Side-chain swaps in a minibinder for 8-oxo-dGTP diphosphatase

The target is 8-oxo-dGTP diphosphatase from Bacillales: MYKYTICFIEQGDKLLLLNRDRPPAMGLWNGVGGKLEAGETPLAGVKREVVEETGLSLANFRYCGIVSWEVDQEDNGGMYVFRVSVPEHIKLNTPLRIDEGVLEWKDKSWVLGKGNHGMGVIIPNYLPAVLAGEACYEHRCIIDNNQLKSYEAIPISSDVDTLHAVIQASL

The starting minibinder: MEKKEASFKLILDDGKFYVYFRGEYYSFKPGETPEELLERVKKVMDEAGYKTEAFELHFKAFIQKILQ

A model of the two together, with the target as the first chain:
Amino acid sequence: MYKYTICFIEQGDKLLLLNRDRPPAMGLWNGVGGKLEAGETPLAGVKREVVEETGLSLANFRYCGIVSWEVDQEDNGGMYVFRVSVPEHIKLNTPLRIDEGVLEWKDKSWVLGKGNHGMGVIIPNYLPAVLAGEACYEHRCIIDNNQLKSYEAIPISSDVDTLHAVIQASL
Amino acid sequence: MEKKEASFKLILDDGKFYVYFRGEYYSFKPGETPEELLERVKKVMDEAGYKTEAFELHFKAFIQKILQ
């Protein structure tokens, strides 16, 4: 269920994105993230993934909620969504090759631009709100035949570690 | 303290667009533009004591996709 994290790493007008070499989302730009380890909280997991994939040890991660999806009535998934800012004095040169693919700073205007197919079909549905808003939402996406059929926004608690514990206990 | 975060749904069903908010569905009136529908639903949300900023962002993003 919610076994993954995704982080949108910001610096100024740019996002640090990963173009993945393998599934899921191979060849598409994605946030930095991955699978939670056993017993790992979402906050601990996202911090670990950011350090592992970028080498950046950052503070003040902001929990933005959850994205969940159903694709073609079969593929269900979800992730804890975070954002974090890189201080202006810290530089990470890109493109940068890592195990998962290639990291690159991309302009927010390109990322959010009309007709951008480089981010896949799910991220464009929730990322504008994540970057603009402060409240935590569950962003529910239903995708059918590569098209967004419905989007639902549900306000949720900003206490991500408590929510994760409740979800785990109900499994 | 004053206005709440809204729960809402944006739906594309058989080529028709709907907004769902608090038990009600809103669709285009004849001749209504997306901007007019947006403002109409924002007014409903605002009068009911809800913030409208997240709705506006998602509405615009969703409409852009279904028009292209």

All structures and binding changes here come from computed predictions for each variant, not from measurements.

What does L12I do in the binder's first strand?

Prediction: Binding is essentially unchanged, so the starting design remains the template on which mutants are built. Binder Leu12 rests against target Lys149, and their backbones share a hydrogen bond. Isoleucine keeps the bond but gives up the packing, while binder Phe62 loses touch with target Ser150. Neither loss appears to matter much.

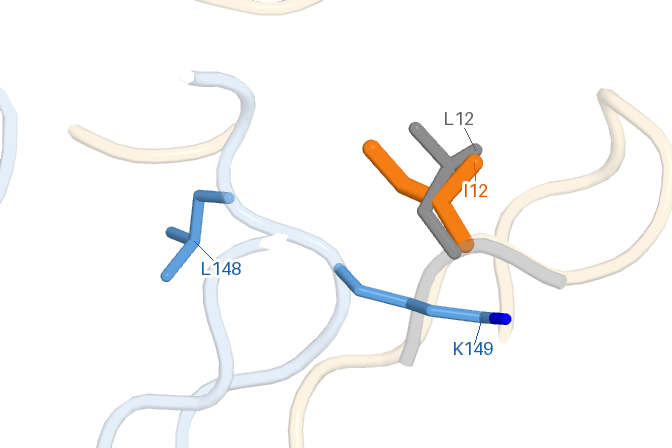
L12I beside target Leu148 and Lys149, with the old side chain in gray, the new one in orange and target residues in blue. Throughout, dashed lines are the polar contacts of just the one model drawn; the text counts only contacts that most of the models share.

How does F8K, earlier in the same strand, fare?

Prediction: The swap is computed to be unfavorable. Binder Phe8 lies against target Tyr151 and Ala153 and makes a backbone hydrogen bond with the latter. The lysine mutant cannot be placed reliably on the target, so its contacts are unknown. A flexible, charged chain may be a poor substitute for a flat ring here.

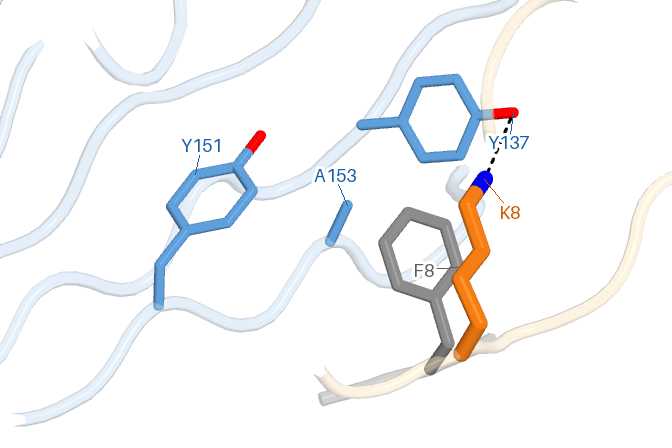
F8K with target Tyr137, Tyr151 and Ala153.

What about K9H at the next position?

Prediction: This mutant comes out behind. Binder Lys9 runs alongside target Glu152 and forms a salt bridge with it. Histidine is shorter and mostly uncharged, which could make it a poorer partner for glutamate, although the modelled complex is too uncertain to show this.

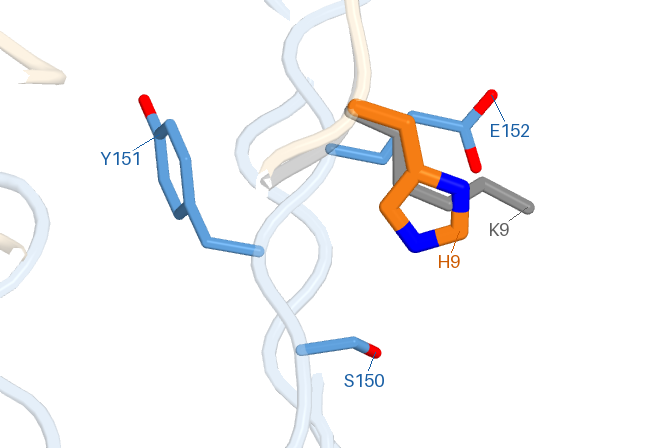
K9H near target Ser150, Tyr151 and Glu152.

What happens with L10M, which exchanges one hydrophobic side chain for another?

Prediction: The mutant is about level with the template, which stays as it is. Like leucine, binder Met10 contacts target Tyr151 and hydrogen-bonds to it backbone to backbone. The salt bridge from binder Lys9 to target Glu152 and the hydrogen bond from binder Lys65 to target Asn125 both disappear, suggesting that neither is essential.

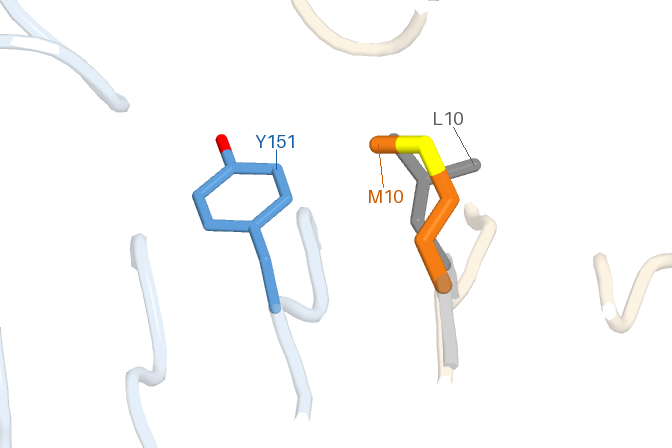
L10M next to target Tyr151.

In the binder's second helix, what is the effect of F62L?

Prediction: It makes no appreciable difference and is not kept. Binder Phe62 spreads across target Leu148, Ser150 and Tyr151, whereas the smaller leucine packs only against Leu148. Binder Glu5 also stops packing against target Tyr137. A smaller hydrophobic side chain seems sufficient at position 62.

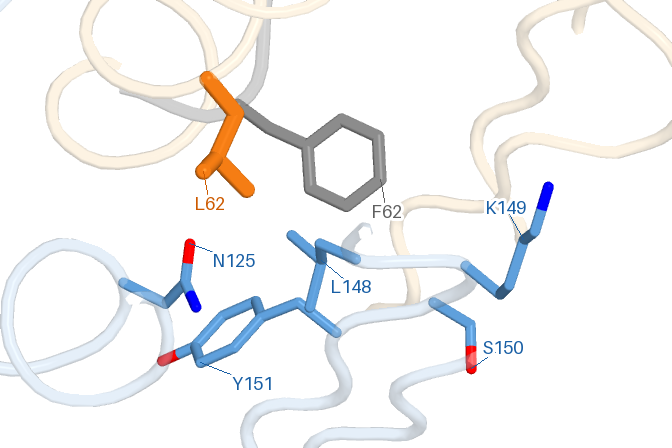
F62L among target Asn125, Leu148, Lys149, Ser150 and Tyr151.

How does K9R, which keeps the positive charge, compare?

Prediction: Arginine is predicted to diminish binding. It yields no dependable arrangement to compare with that of binder Lys9 against target Glu152. Since histidine also falls short, lysine's slender shape may matter more than charge alone, but the contacts cannot settle this.

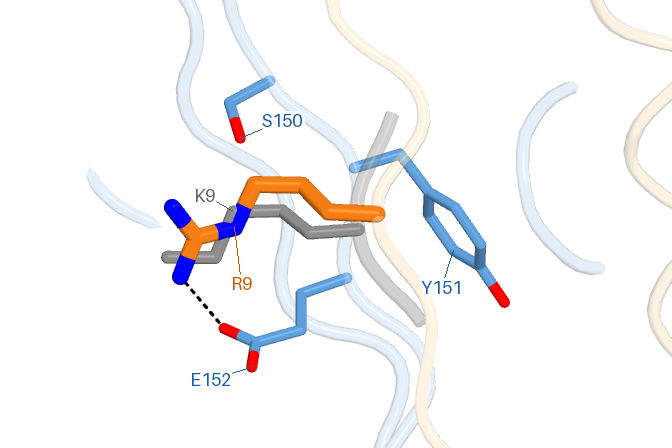
K9R with target Ser150, Tyr151 and Glu152.

What follows when L10D puts an acid in the first strand?

Prediction: The result is a predicted loss. Binder Leu10 offers a nonpolar surface to target Tyr151, while the aspartate mutant's position on the target is uncertain. Aspartate is short, charged and generally ill suited to strands, so it might disturb both the packing and the backbone pairing.

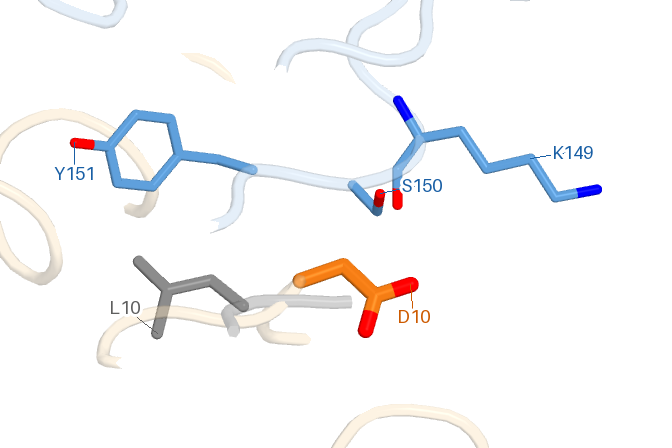
L10D laid onto the template's pose, with target Lys149, Ser150 and Tyr151.

Where does F8L stand against the template?

Prediction: It comes out behind. Leucine is hydrophobic, but it lacks the broad face that binder Phe8 presents near target Tyr151 and Ala153. No trustworthy set of new contacts emerges. The likely lesson is that hydrophobicity alone does not satisfy this position.

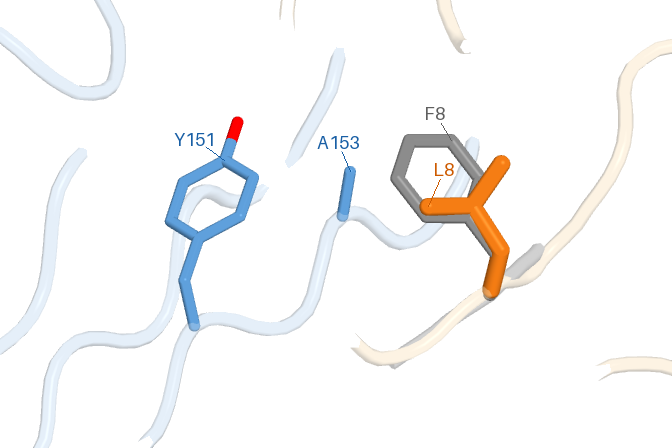
F8L beside target Tyr151 and Ala153.

What does a positive charge do when L10K introduces it?

Prediction: This swap is computed to be unfavorable. How the mutant sits on the target is unresolved, including whether anything replaces the contact of binder Leu10 with target Tyr151. With methionine tolerated and both charges disfavored, position 10 appears to need a nonpolar side chain.

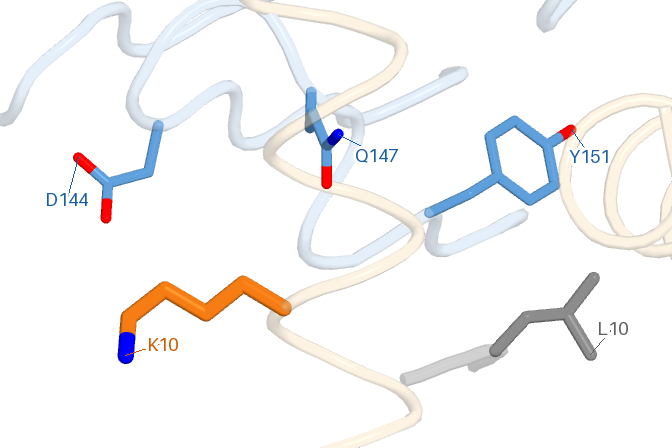
L10K overlaid on the template's pose, with target Asp144, Gln147 and Tyr151.

How does the binder respond to F8V?

Prediction: Valine brings a predicted loss. It usually suits strands, but may be too short to reach across target Tyr151 and Ala153 as binder Phe8 does. That remains an inference, because the mutant's placement is too doubtful for its contacts to be read.

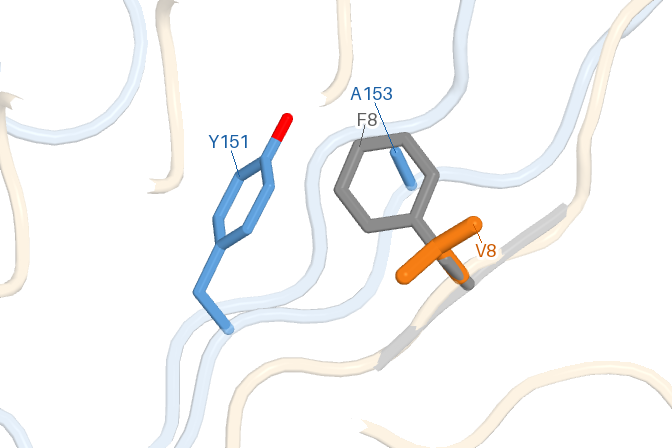
F8V placed on the template's pose, with target Tyr151 and Ala153.

What comes of Q64D in the second helix?

Prediction: The swap is predicted to boost binding, and this mutant becomes the template. Binder Gln64 touches target Lys114, and so does the aspartate that replaces it. A negative charge beside that lysine plausibly adds attraction, although no salt bridge is seen. The gain comes despite the loss of the hydrogen bond between binder Lys65 and target Asn125.

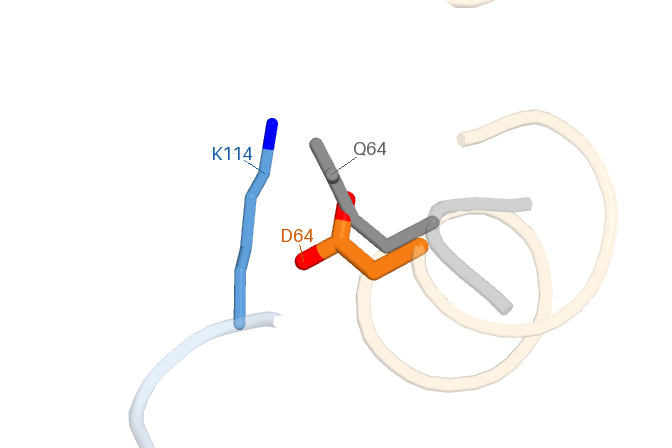
Q64D next to target Lys114.

With Q64D in place, what does F8Y do?

Prediction: This mutant comes out far ahead and becomes the template, carrying both swaps. Binder Tyr8 keeps the backbone hydrogen bond and packing with target Ala153, but no longer leans on target Tyr151. Elsewhere, binder Ala61 gains contact with target Asn125, and binder Glu5 loses its packing against target Tyr137. Tyrosine preserves the ring and adds a hydroxyl, which might let the binder settle differently. No hydrogen bond from that hydroxyl to the target appears, and the contacts leave the size of the gain unexplained.

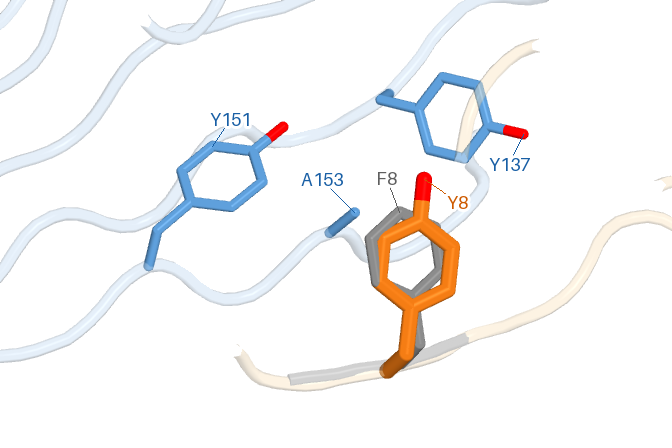
F8Y among target Tyr137, Tyr151 and Ala153.

What is the effect of I11E in the first strand?

Prediction: Binding holds about steady, and the template keeps its isoleucine. Binder Ile11 only grazes target Lys149 and Ser150, as does glutamate. Neighboring side chains in a strand point in opposite directions, which may explain why position 11 accepts a charge while position 10 does not.

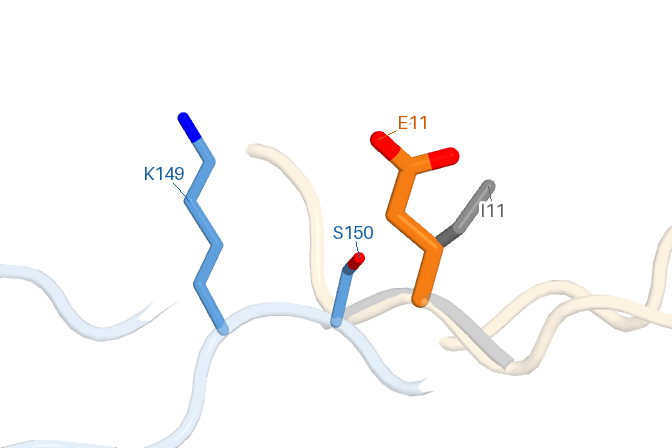
I11E near target Lys149 and Ser150.

How does K65N fare near the binder's C-terminus?

Prediction: It is computed to be favorable and joins F8Y and Q64D in the template. Binder Lys65 only brushes target Asn116, Gly120, Val121 and Pro124, and asparagine has similarly faint contact with target Val121 and Leu148. The firmer changes lie elsewhere: binder Leu12 now meets target Gln147, and the backbone of binder Phe62 hydrogen-bonds to target Asn125. The shorter, neutral side chain may help indirectly by letting the binder sit more snugly.

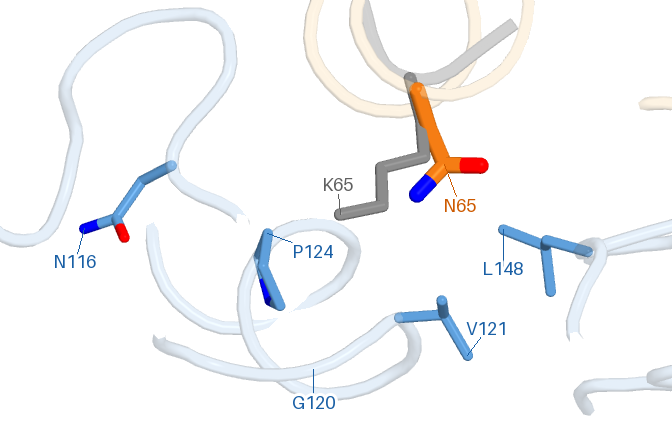
K65N with target Asn116, Gly120, Val121, Pro124 and Leu148.

And L67N, further along the chain?

Prediction: The effect is neutral, and the swap is left out. Neither leucine nor asparagine at binder position 67 makes lasting contact with the target, which probably explains the tolerance. Binder Leu12 loses its packing against target Lys149 at no evident cost.

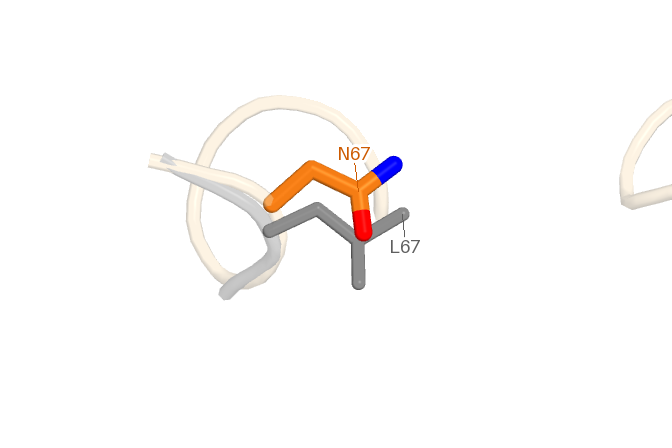
L67N, with no target residue close enough to be drawn.

What happens with Y20K in the binder's second strand?

Prediction: The mutant roughly ties with the template and does not replace it. Binder Tyr20 has no consistent contact with the target, and lysine makes none either. Even a large change in chemistry seems to matter little at this position.

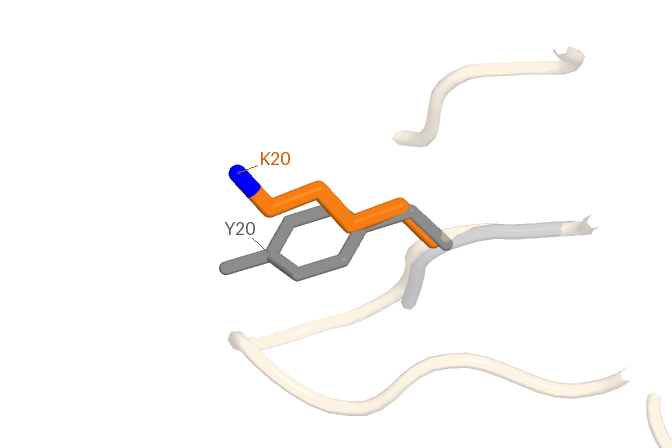
Y20K, with no target residue near enough to appear.

How does Y8R compare with the template?

Prediction: It brings a large predicted loss, so tyrosine stays. Binder Arg8 retains tyrosine's packing and backbone hydrogen bond with target Ala153 and even adds contact with target Tyr137. However, binder Ser7 loses its hydrogen bond to the backbone of target Ala153. That alone may not explain so steep a drop, but the result agrees with those for lysine, leucine and valine: position 8 appears to need an aromatic ring.

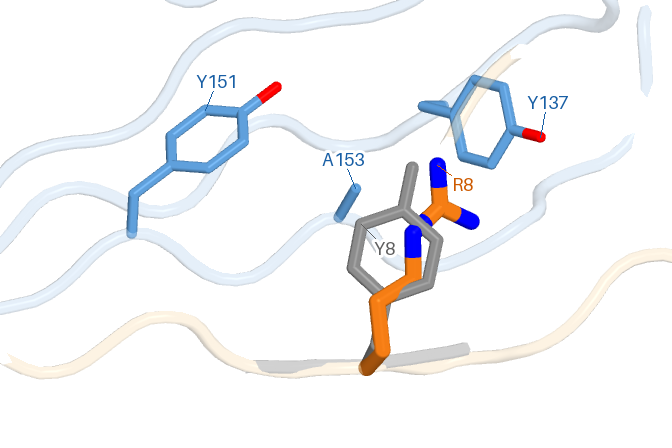
Y8R beside target Tyr137, Tyr151 and Ala153.

Which design is best overall?

The template carrying F8Y, Q64D and K65N comes out far ahead of the starting design in the prediction, and its interface is modelled with confidence. Its sequence is: MEKKEASYKLILDDGKFYVYFRGEYYSFKPGETPEELLERVKKVMDEAGYKTEAFELHFKAFIDNILQ

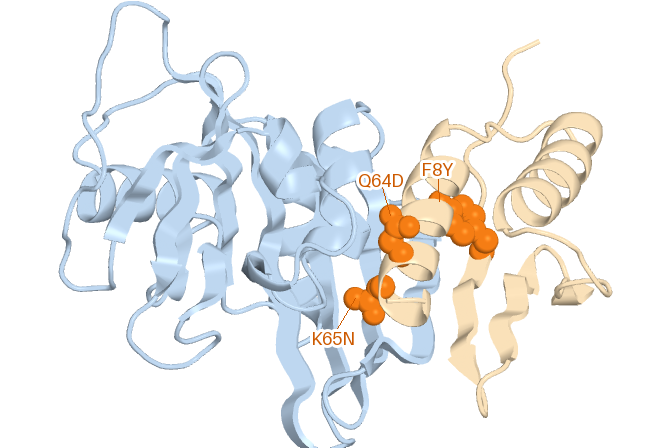
The whole final complex, with the target in pale blue, the binder in pale orange and the side chains that differ from the start as orange spheres.

What does this target want from a binder?

The predictions favor a strand that pairs with the target's own, with the backbones of binder Tyr8, Leu10 and Leu12 bonded to target Ala153, Tyr151 and Lys149, respectively. Along that binder strand they favor an aromatic ring at position 8, with tyrosine well ahead of phenylalanine, lysine at 9 against target Glu152, and a nonpolar leucine or methionine at 10. Position 12 accepts leucine or isoleucine. Just before the strand, binder Glu5 and Ser7 hydrogen-bond to target Tyr137 and Ala153, though no swap tests them.

The binder's second helix supplies the rest of the interface. Its Ala54, Leu57, His58 and Ala61, also untested, together cover target Asn125, Pro128, Ala129, Tyr137 and Tyr151. On this helix the predictions accept phenylalanine or leucine at 62 against target Leu148, and they favor aspartate at 64 beside target Lys114 and asparagine over lysine at 65.

The choices to avoid, according to the predictions, are nonaromatic side chains at binder position 8, histidine or arginine at 9, and a charge of either sign at 10. The swaps tried at binder positions 11, 20 and 67, which have little or no contact with the target, leave predicted binding about the same.